# Remodelling a minibinder for a CENP-V/GFA domain protein, mutation by mutation

The target is a CENP-V/GFA domain-containing protein from Pseudochelatococcus.

Target sequence: MTHAAIKAQCLCGAVELSAVPENDEAGVCHCSMCQRWAGGISILRTCSELVVVKGDALGIYESSEWGERGFCRNCGSSLFWRAKEGGHSSVSASAFENYDGLRLTSEIFYDRKPAFYALANDTKKMTEAETIAFFTGAGAGDANEGSAQHGKDHDHG

Starting binder, 66 residues: QKLSELSDEELREMARRMLRRFIRRRKKKGFSGSSLDLDDFSEEERNAFIDLLHYAYARMQRRLRN

A model of the two together, with the target as the first chain:
């Protein structure tokens, strides 16, 4: 099933994007990089495609060998994170022209959220440890943890 | 190295290797932590791990919906 590309842009309009959201959901990442990058609450939509339509003012911060963050050099809008190789991106929900049908459904790195606010939405929340475990497949087994065994009774079973 | 060419298990193993290195360094510094704190690592290391998680998150969301 193909999803329609929709327009996103910065505050001043100098950077314009065409993005294909994967669904009608938004999520919040509370990690320290996302908070600092967004200047607050980083609310993002996952997109399978992202094309820069007007990019003369587009700034790029290469956060790692795999990812980069796009912003407008003219107005400062934080617009997206994307994989450098393409195919995966997260676009600021507020960069799109409207919020029609959009639902806020998830928060990750939840224990990194500052204590002075909370979102009223009923979201699926994952702490930093839960987020990391989810992505690394921690349920696939304990590898090379120093074992601390509390006394165990011998059990006939 | 292109992340899209890695299988899901290869991607998870890359993330696990990075995590094990972070944990080993934290123990050598004497931290007695109940949880991983990515802020204890250099900005470069933290950004790389978080970017890998962001990539993996997007890819796994697509799989969960199929």
């Amino acid at each position: 099933m193909t999803h329609a590309a929709i327009k996103a842009q910065c505050l001043c309009g100098a950077v314009e994007l065409s993005a294909v959201p994967e669904n009608d959901e938004a999520g919040v990442c509370h990690c320290s990089m996302c908070q600092r990058w967004a200047g607050g609450i980083s609310i993002l939509r996952t997109c399978s495609e992202l094309v820069v339509v007007k990019g003369d003012a587009l700034g790029i911060y290469e956060s790692s060998e795999w990812g980069e963050r796009g912003f407008c050099r003219n107005c400062g809008s934080s617009l997206f994170w994307r994989a450098k190789e393409g195919g995966h991106s997260s676009v600021s929900a507020s960069a799109f022209e409207n919020y029609d049908g959009l639902r806020l459904t998830s928060e990750i790195f939840y224990d990194r959220k500052p204590a002075f606010y909370a979102l009223a939405n009923d979201t699926k929340k994952m702490t930093e440890a839960e987020t990391i475990a989810f992505f690394t497949g921690a349920g696939a087994g304990d590898a090379n943890e120093g074992s601390a065994q509390h006394g165990k009774d011998h059990d006939h079973g | 190295q292109k992340l899209s060419e890695l299988s899901d298990e290869e991607l998870r193993e890359m993330a696990r290797r990075m995590l094990r290195r972070f944990i080993r360094r934290r123990k050598k510094k004497g931290f007695s932590g109940s949880s991983l704190d990515l802020d204890d690592f250099s900005e470069e290391e933290r950004n790389a791990f978080i970017d890998l998680l962001h990539y993996a998150y997007a890819r796994m969301q697509r799989r969960l919906r199929n």

Every structure and every binding outcome below is computed by a prediction model, not measured, so treat them all as reasonable guesses.

## 1. Met60Leu

Q: Would swapping the baseline, here the starting binder, for the Met60Leu mutant improve our hit against the target?

A: No, the model predicts a lateral change, so the baseline stays. Residue 60 is on the binder's second helix, where Met60 sits against the target's Phe134 and Phe135. Leu60 keeps Phe135 but gives up Phe134, which the binder's Leu64 now reaches instead. One greasy side chain replaces another, which probably explains why so little changes.

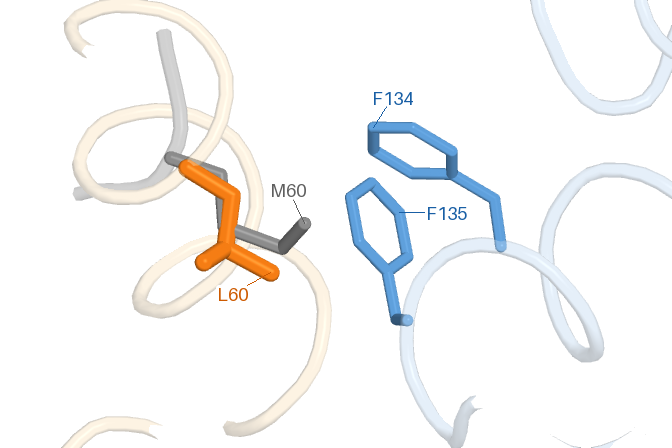
Close-up of Met60Leu, with the target's Phe134 and Phe135. Dashes in these pictures mark polar contacts in a single prediction; a bond that most other predictions lack is treated as absent in the text.

## 2. Asn47Leu + Asp51Gly + Met60Ile

Q: Can you tell me whether Asn47Leu + Asp51Gly + Met60Ile improves or worsens binding to the target?

A: It worsens it, by prediction, and the baseline stays. All three positions are on helix 2. In the baseline, Asn47 rests on the target's Met33, Met60 covers Phe134 and Phe135, and Asp51 hydrogen-bonds to Ser63, Ser64 and Trp81. The model doesn't place the three new side chains reliably. Glycine has no side chain to make Asp51's hydrogen bonds, a likely part of the loss, though the mutations are not tested separately.

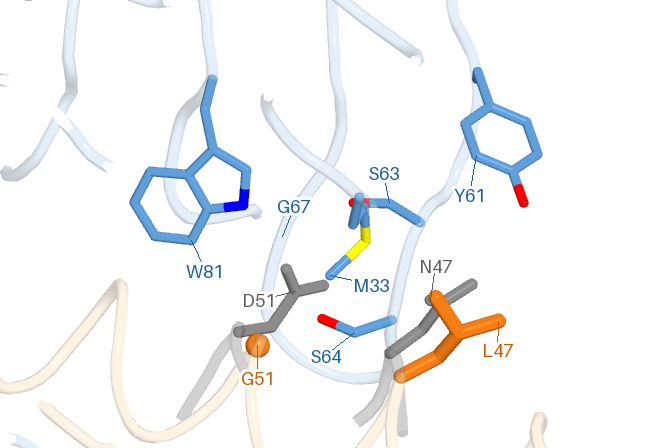
Close-up of Asn47Leu and Asp51Gly, with the target's Met33, Tyr61, Ser63, Ser64, Gly67 and Trp81.

## 3. Ala48Ser

Q: Tell me whether the Ala48Ser mutant gains or loses affinity for the target.

A: Neither; predicted affinity is unchanged, and the baseline stays. Ala48, on helix 2, lies against the target's Trp66. Ser48 makes only slight contact with Trp66 and its neighbours Ser64 and Glu65. The two side chains are both small, so the swap may simply have little to disturb.

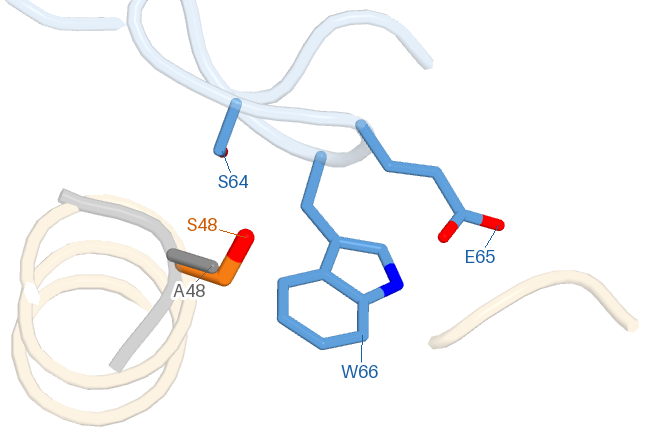
Close-up of Ala48Ser, with the target's Ser64, Glu65 and Trp66.

## 4. Arg12Ser

Q: Briefly: Arg12Ser and binding?

A: No effect expected, so the baseline is kept. Arg12 is on helix 1 and lies along the target's Thr136. The much shorter Ser12 loses that contact but hydrogen-bonds to the backbone of Phe135, while the binder's Leu64 picks up Phe134. The new polar contact may make up for the lost one.

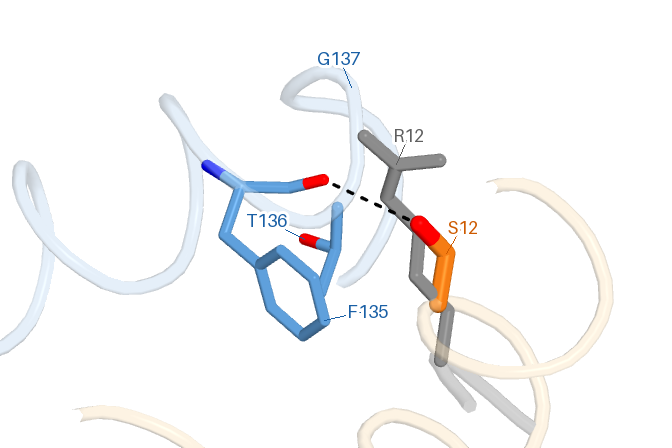
Close-up of Arg12Ser, with the target's Phe135, Thr136 and Gly137.

## 5. Leu64Arg

Q: Does Leu64Arg make the binder–target association less stable?

A: No, the association is predicted to become more stable, and this mutant becomes the baseline. Residue 64 is near the end of helix 2. Leu64 only grazes the target's Phe134, whereas Arg64 comes close to Glu25. The contact is still light, but a positive charge near a negative one is a plausible reason for the gain.

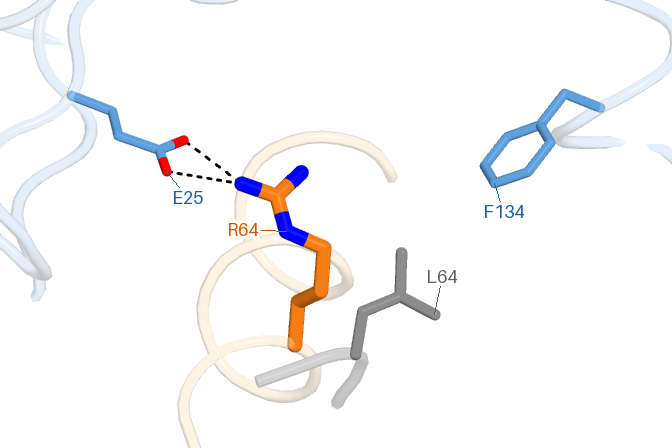
Close-up of Leu64Arg, with the target's Glu25 and Phe134.

## 6. Ala15Val

Q: Would swapping the baseline for the Ala15Val mutant improve our hit against the target?

A: No, it is a predicted setback, and the baseline stays. Ala15, on helix 1, just brushes the target's Thr136, and the bulkier Val15 presses against it more fully. Elsewhere, though, Asp51 loses its hydrogen bond to the backbone of Ser64, Arg59 leaves His88, and Arg65 drops its salt bridge with Glu25. The added bulk may cost more across the interface than it earns locally.

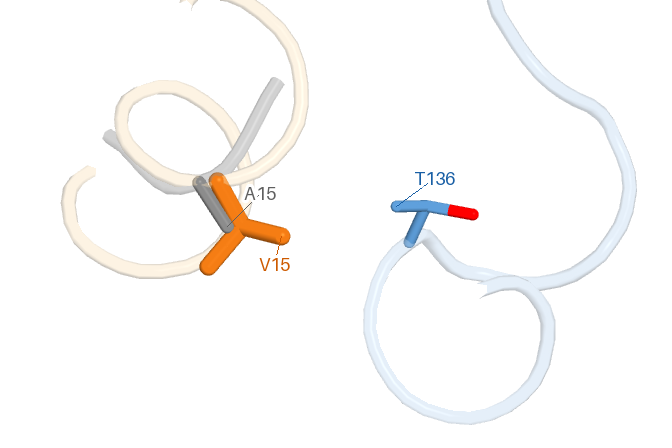
Close-up of Ala15Val, with the target's Thr136.

## 7. Ser4Asn + Ser34Asn + Asp37Gly

Q: Can you tell me whether Ser4Asn + Ser34Asn + Asp37Gly improves or worsens binding to the target?

A: The model says it worsens it, so the baseline stays. All three residues are in loops. Ser4 bonds to the target's Glu85 through both backbone and side chain; Asn4 keeps the backbone hydrogen bond but not the side-chain one. Residue 34 has no steady target contact either way. Asp37 forms a salt bridge with Arg112, which the uncharged Gly37 cannot do. That lost charge pairing may matter, but the trial can't separate it from the change at Ser4.

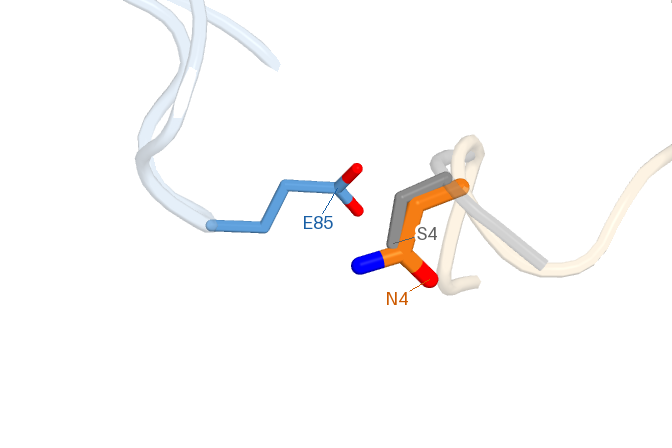
Close-up of Ser4Asn, with the target's Glu85.

## 8. Leu53Ile

Q: Tell me whether the Leu53Ile mutant gains or loses affinity for the target.

A: It gains affinity, according to the prediction, and becomes the baseline. Leu53, on helix 2, touches the target's Phe109 and Phe135. Ile53 stays greasy and keeps Phe135 but loses Phe109, and Arg65 loses its salt bridge with Glu25. The contacts alone don't explain this gain.

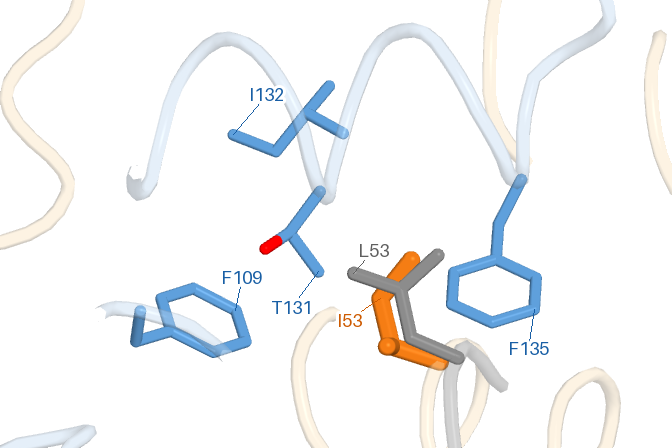
Close-up of Leu53Ile, with the target's Phe109, Thr131, Ile132 and Phe135.

## 9. Lys29Ala + Arg62His

Q: Briefly: Lys29Ala + Arg62His and binding?

A: A predicted improvement, carried forward as the baseline. Residue 29, on helix 1, has no steady target contact before or after. On helix 2, Arg62 has a salt bridge with the target's Glu22 and hydrogen bonds to the backbone of Ser48 and Gly87. His62 trades these for a hydrogen bond to Glu22 and contact with His88. The binder's Asp39 also gains a hydrogen bond to Ser32. His62 may suit this spot because it still offers Glu22 a polar partner, but Lys29Ala could contribute too.

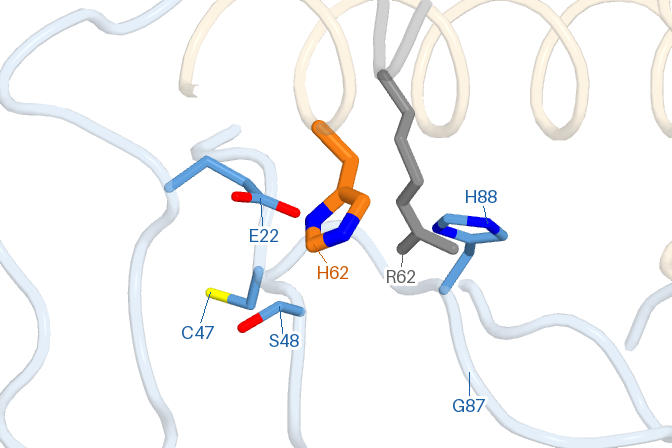
Close-up of Arg62His, with the target's Glu22, Cys47, Ser48, Gly87 and His88.

## 10. Arg12Ile + Arg24Asp

Q: Does Arg12Ile + Arg24Asp make the binder–target association less stable?

A: Yes, the association is predicted to become less stable, and the baseline stays. Both residues are on helix 1. Ile12 still rests on the target's Thr136, as Arg12 does, and residue 24 has no steady target contact in either version. The visible losses lie elsewhere: Lys2 leaves Glu85, and Asp39 loses its hydrogen bond to Ser32. Nothing at the mutated positions clearly accounts for the result.

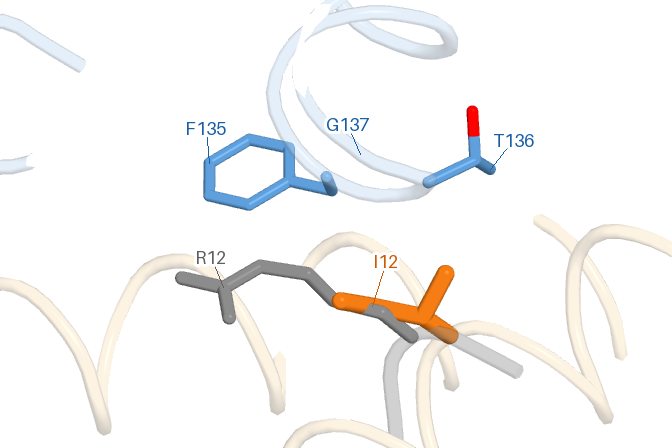
Close-up of Arg12Ile, with the target's Phe135, Thr136 and Gly137.

## 11. Arg59Ile

Q: Would swapping the baseline for the Arg59Ile mutant improve our hit against the target?

A: No, the model predicts a large setback, and the baseline stays. Arg59, on helix 2, lies against the target's His88. Ile59 is shorter and uncharged, and the model can't settle on a position for it. Losing arginine's long reach to His88 may be part of the cost, though one contact seems a thin explanation for so large a drop.

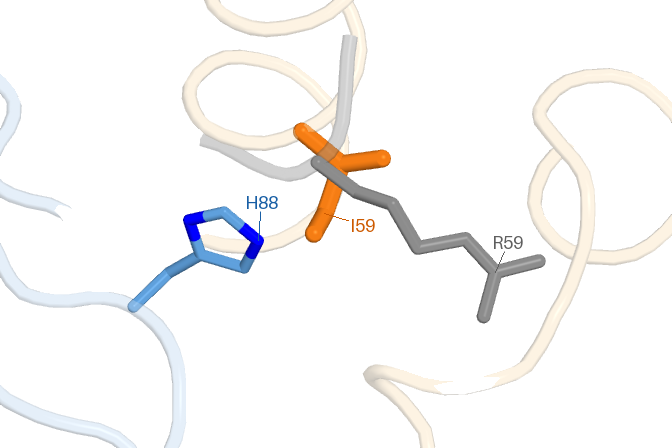
Close-up of Arg59Ile, with the target's His88.

## 12. Lys2Arg + Arg12Lys

Q: Can you tell me whether Lys2Arg + Arg12Lys improves or worsens binding to the target?

A: Neither; it looks neutral in the prediction, so the baseline stays. In the N-terminal loop, Lys2 sits against the target's Glu85, and Arg2 touches it only lightly. On helix 1, Lys12 keeps Arg12's contact with Thr136, and Ala15 now leans on Thr136 as well. Both mutations preserve positive charge, which may be why the balance holds.

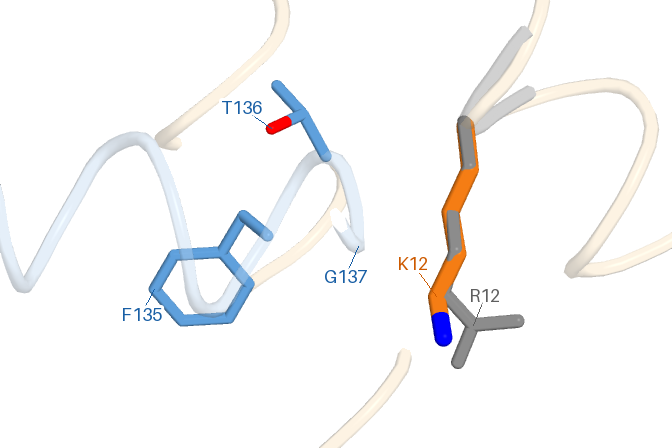
Close-up of Arg12Lys, with the target's Phe135, Thr136 and Gly137.

## 13. Lys2Glu + Arg16Lys + Arg46Pro

Q: Tell me whether the Lys2Glu + Arg16Lys + Arg46Pro mutant gains or loses affinity for the target.

A: It loses affinity, and by a wide margin, in the model's estimate; the baseline stays. Loop residue Glu2 now sets a negative charge beside the target's Glu85, a likely source of repulsion. On helix 1, Lys16 still touches Thr136 but loses Arg16's hydrogen bond to its backbone. On helix 2, Pro46 gives up a faint contact with Ser32. Leu38 also loses Phe109 and Glu128, while Phe41 gains Ser32 and Met33. The trial can't apportion the damage.

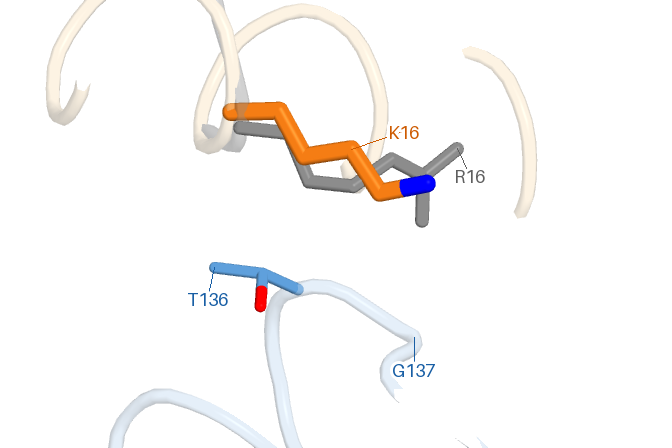
Close-up of Arg16Lys, with the target's Thr136 and Gly137.

## 14. Leu38Tyr + Ala48Phe + His54Tyr

Q: Briefly: Leu38Tyr + Ala48Phe + His54Tyr and binding?

A: Strongly impaired, by prediction, so the baseline stays. Loop residue Leu38 touches the target's Phe109, Glu128 and Ile132, and its backbone hydrogen-bonds to Glu128. Tyr38 swaps all that for Ser32. On helix 2, Phe48 still meets Trp66, and Tyr54 keeps Cys29 and Trp81 while adding Cys34 and Leu44. The whole binder shifts, and Met60 loses Phe135. Three larger side chains at once may be too much to fit, but which one matters most is unknown.

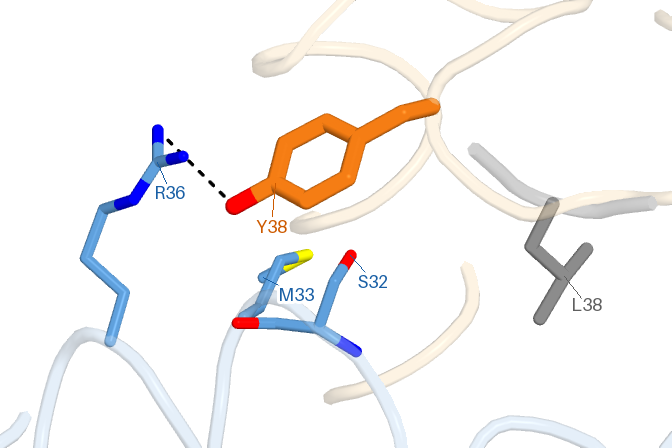
Close-up of Leu38Tyr, the old binder laid onto the new pose, with the target's Ser32, Met33 and Arg36.

## 15. Ala15Leu + Asp37Ser + Gln61Glu

Q: Does Ala15Leu + Asp37Ser + Gln61Glu make the binder–target association less stable?

A: No, the association is predicted to become more stable, and this mutant becomes the baseline. On helix 1, Leu15 reaches the target's Phe135, a greasy pairing that may help. In the loop, Ser37 gives up Asp37's salt bridge with Arg112 for a hydrogen bond to Glu128. On helix 2, Glu61 keeps Gln61's hydrogen bond to Asn23 but sits near the like-charged Glu25, with which the binder's Arg64 now forms a salt bridge. Met14, Met18 and Ala48 leave Trp66, so there are losses too, and no single mutation can claim the gain.

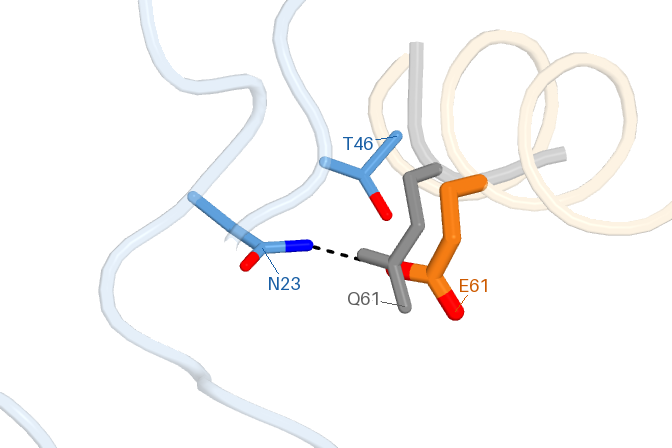
Close-up of Gln61Glu, with the target's Asn23 and Thr46.

## 16. Ser4Gln + Arg24Phe + Arg46Ser

Q: Would swapping the baseline for the Ser4Gln + Arg24Phe + Arg46Ser mutant improve our hit against the target?

A: No, the prediction is a large setback, and the baseline stays. Loop residue Gln4 keeps the backbone hydrogen bond to the target's Glu85 but loses the one made by Ser4's side chain. Residue 24, on helix 1, has no steady target contact in either form, and Ser46, on helix 2, loses a faint touch on Ser32. The binder also shifts: Ser37 loses Glu128, Glu61 loses Asn23 and Met60 loses Phe134. The poorer fit at Glu85 may contribute, but the cause isn't isolated.

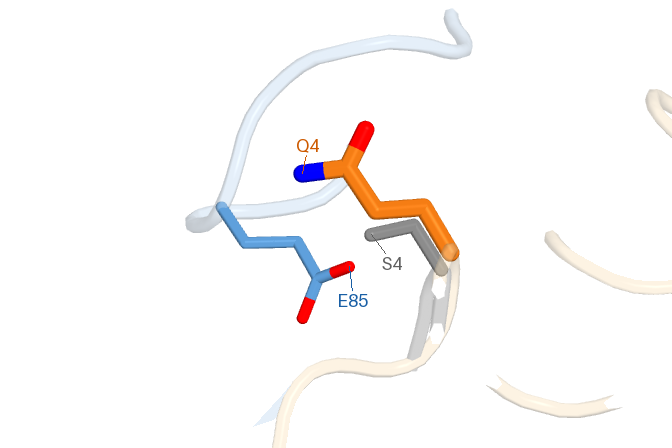
Close-up of Ser4Gln, with the target's Glu85.

## The final design

The best design is the Ala15Leu + Asp37Ser + Gln61Glu mutant, which also carries Leu64Arg, Leu53Ile, Lys29Ala and Arg62His. It is predicted to bind far better than the starting binder.

Final binder: QKLSELSDEELREMLRRMLRRFIRRRKKAGFSGSSLSLDDFSEEERNAFIDLIHYAYARMEHRRRN

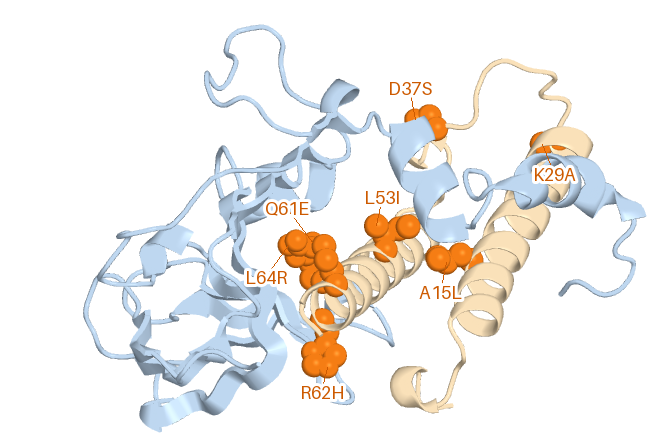
The whole final complex, with the target in pale blue, the binder in pale orange and the side chains that differ from the start as orange spheres.

## What this target wants from a binder

The predictions favor a second helix that is greasy in the middle and polar where the target is polar. Positions 53 and 60 need hydrophobic side chains facing Phe134 and Phe135: isoleucine does well at 53, and methionine and leucine look interchangeable at 60. Asp51 is worth keeping for its hydrogen bonds to Ser63, Ser64 and Trp81, although its replacement was tried only alongside other mutations. Position 48 tolerates alanine or serine; phenylalanine appears only in a failed combination.

Toward the end of that helix, the target's Glu22 and Glu25 favor polar or positively charged partners, such as His62 and Arg64. Arg59, beside His88, should stay: its replacement by isoleucine brings a large predicted loss.

On helix 1, position 12 is forgiving, since serine is neutral there and lysine is neutral in a pair. Position 15 is fussier: valine is predicted to hurt, while leucine appears in a successful combination. Arg16 is a sensible residue to keep for its bond to the backbone of Thr136, though that rests on a combined trial.

In the loops, Ser4 looks well matched to Glu85, since both larger amides, asparagine and glutamine, come with predicted losses, again in combinations. A negative charge at position 2, facing the same glutamate, is best avoided. Leu38 also seems worth keeping, and position 37 can apparently do without its charge if serine takes its place. Above all, be wary of adding several bulky side chains at once: the one mutant that did so shifted the whole binder and was predicted to bind far worse.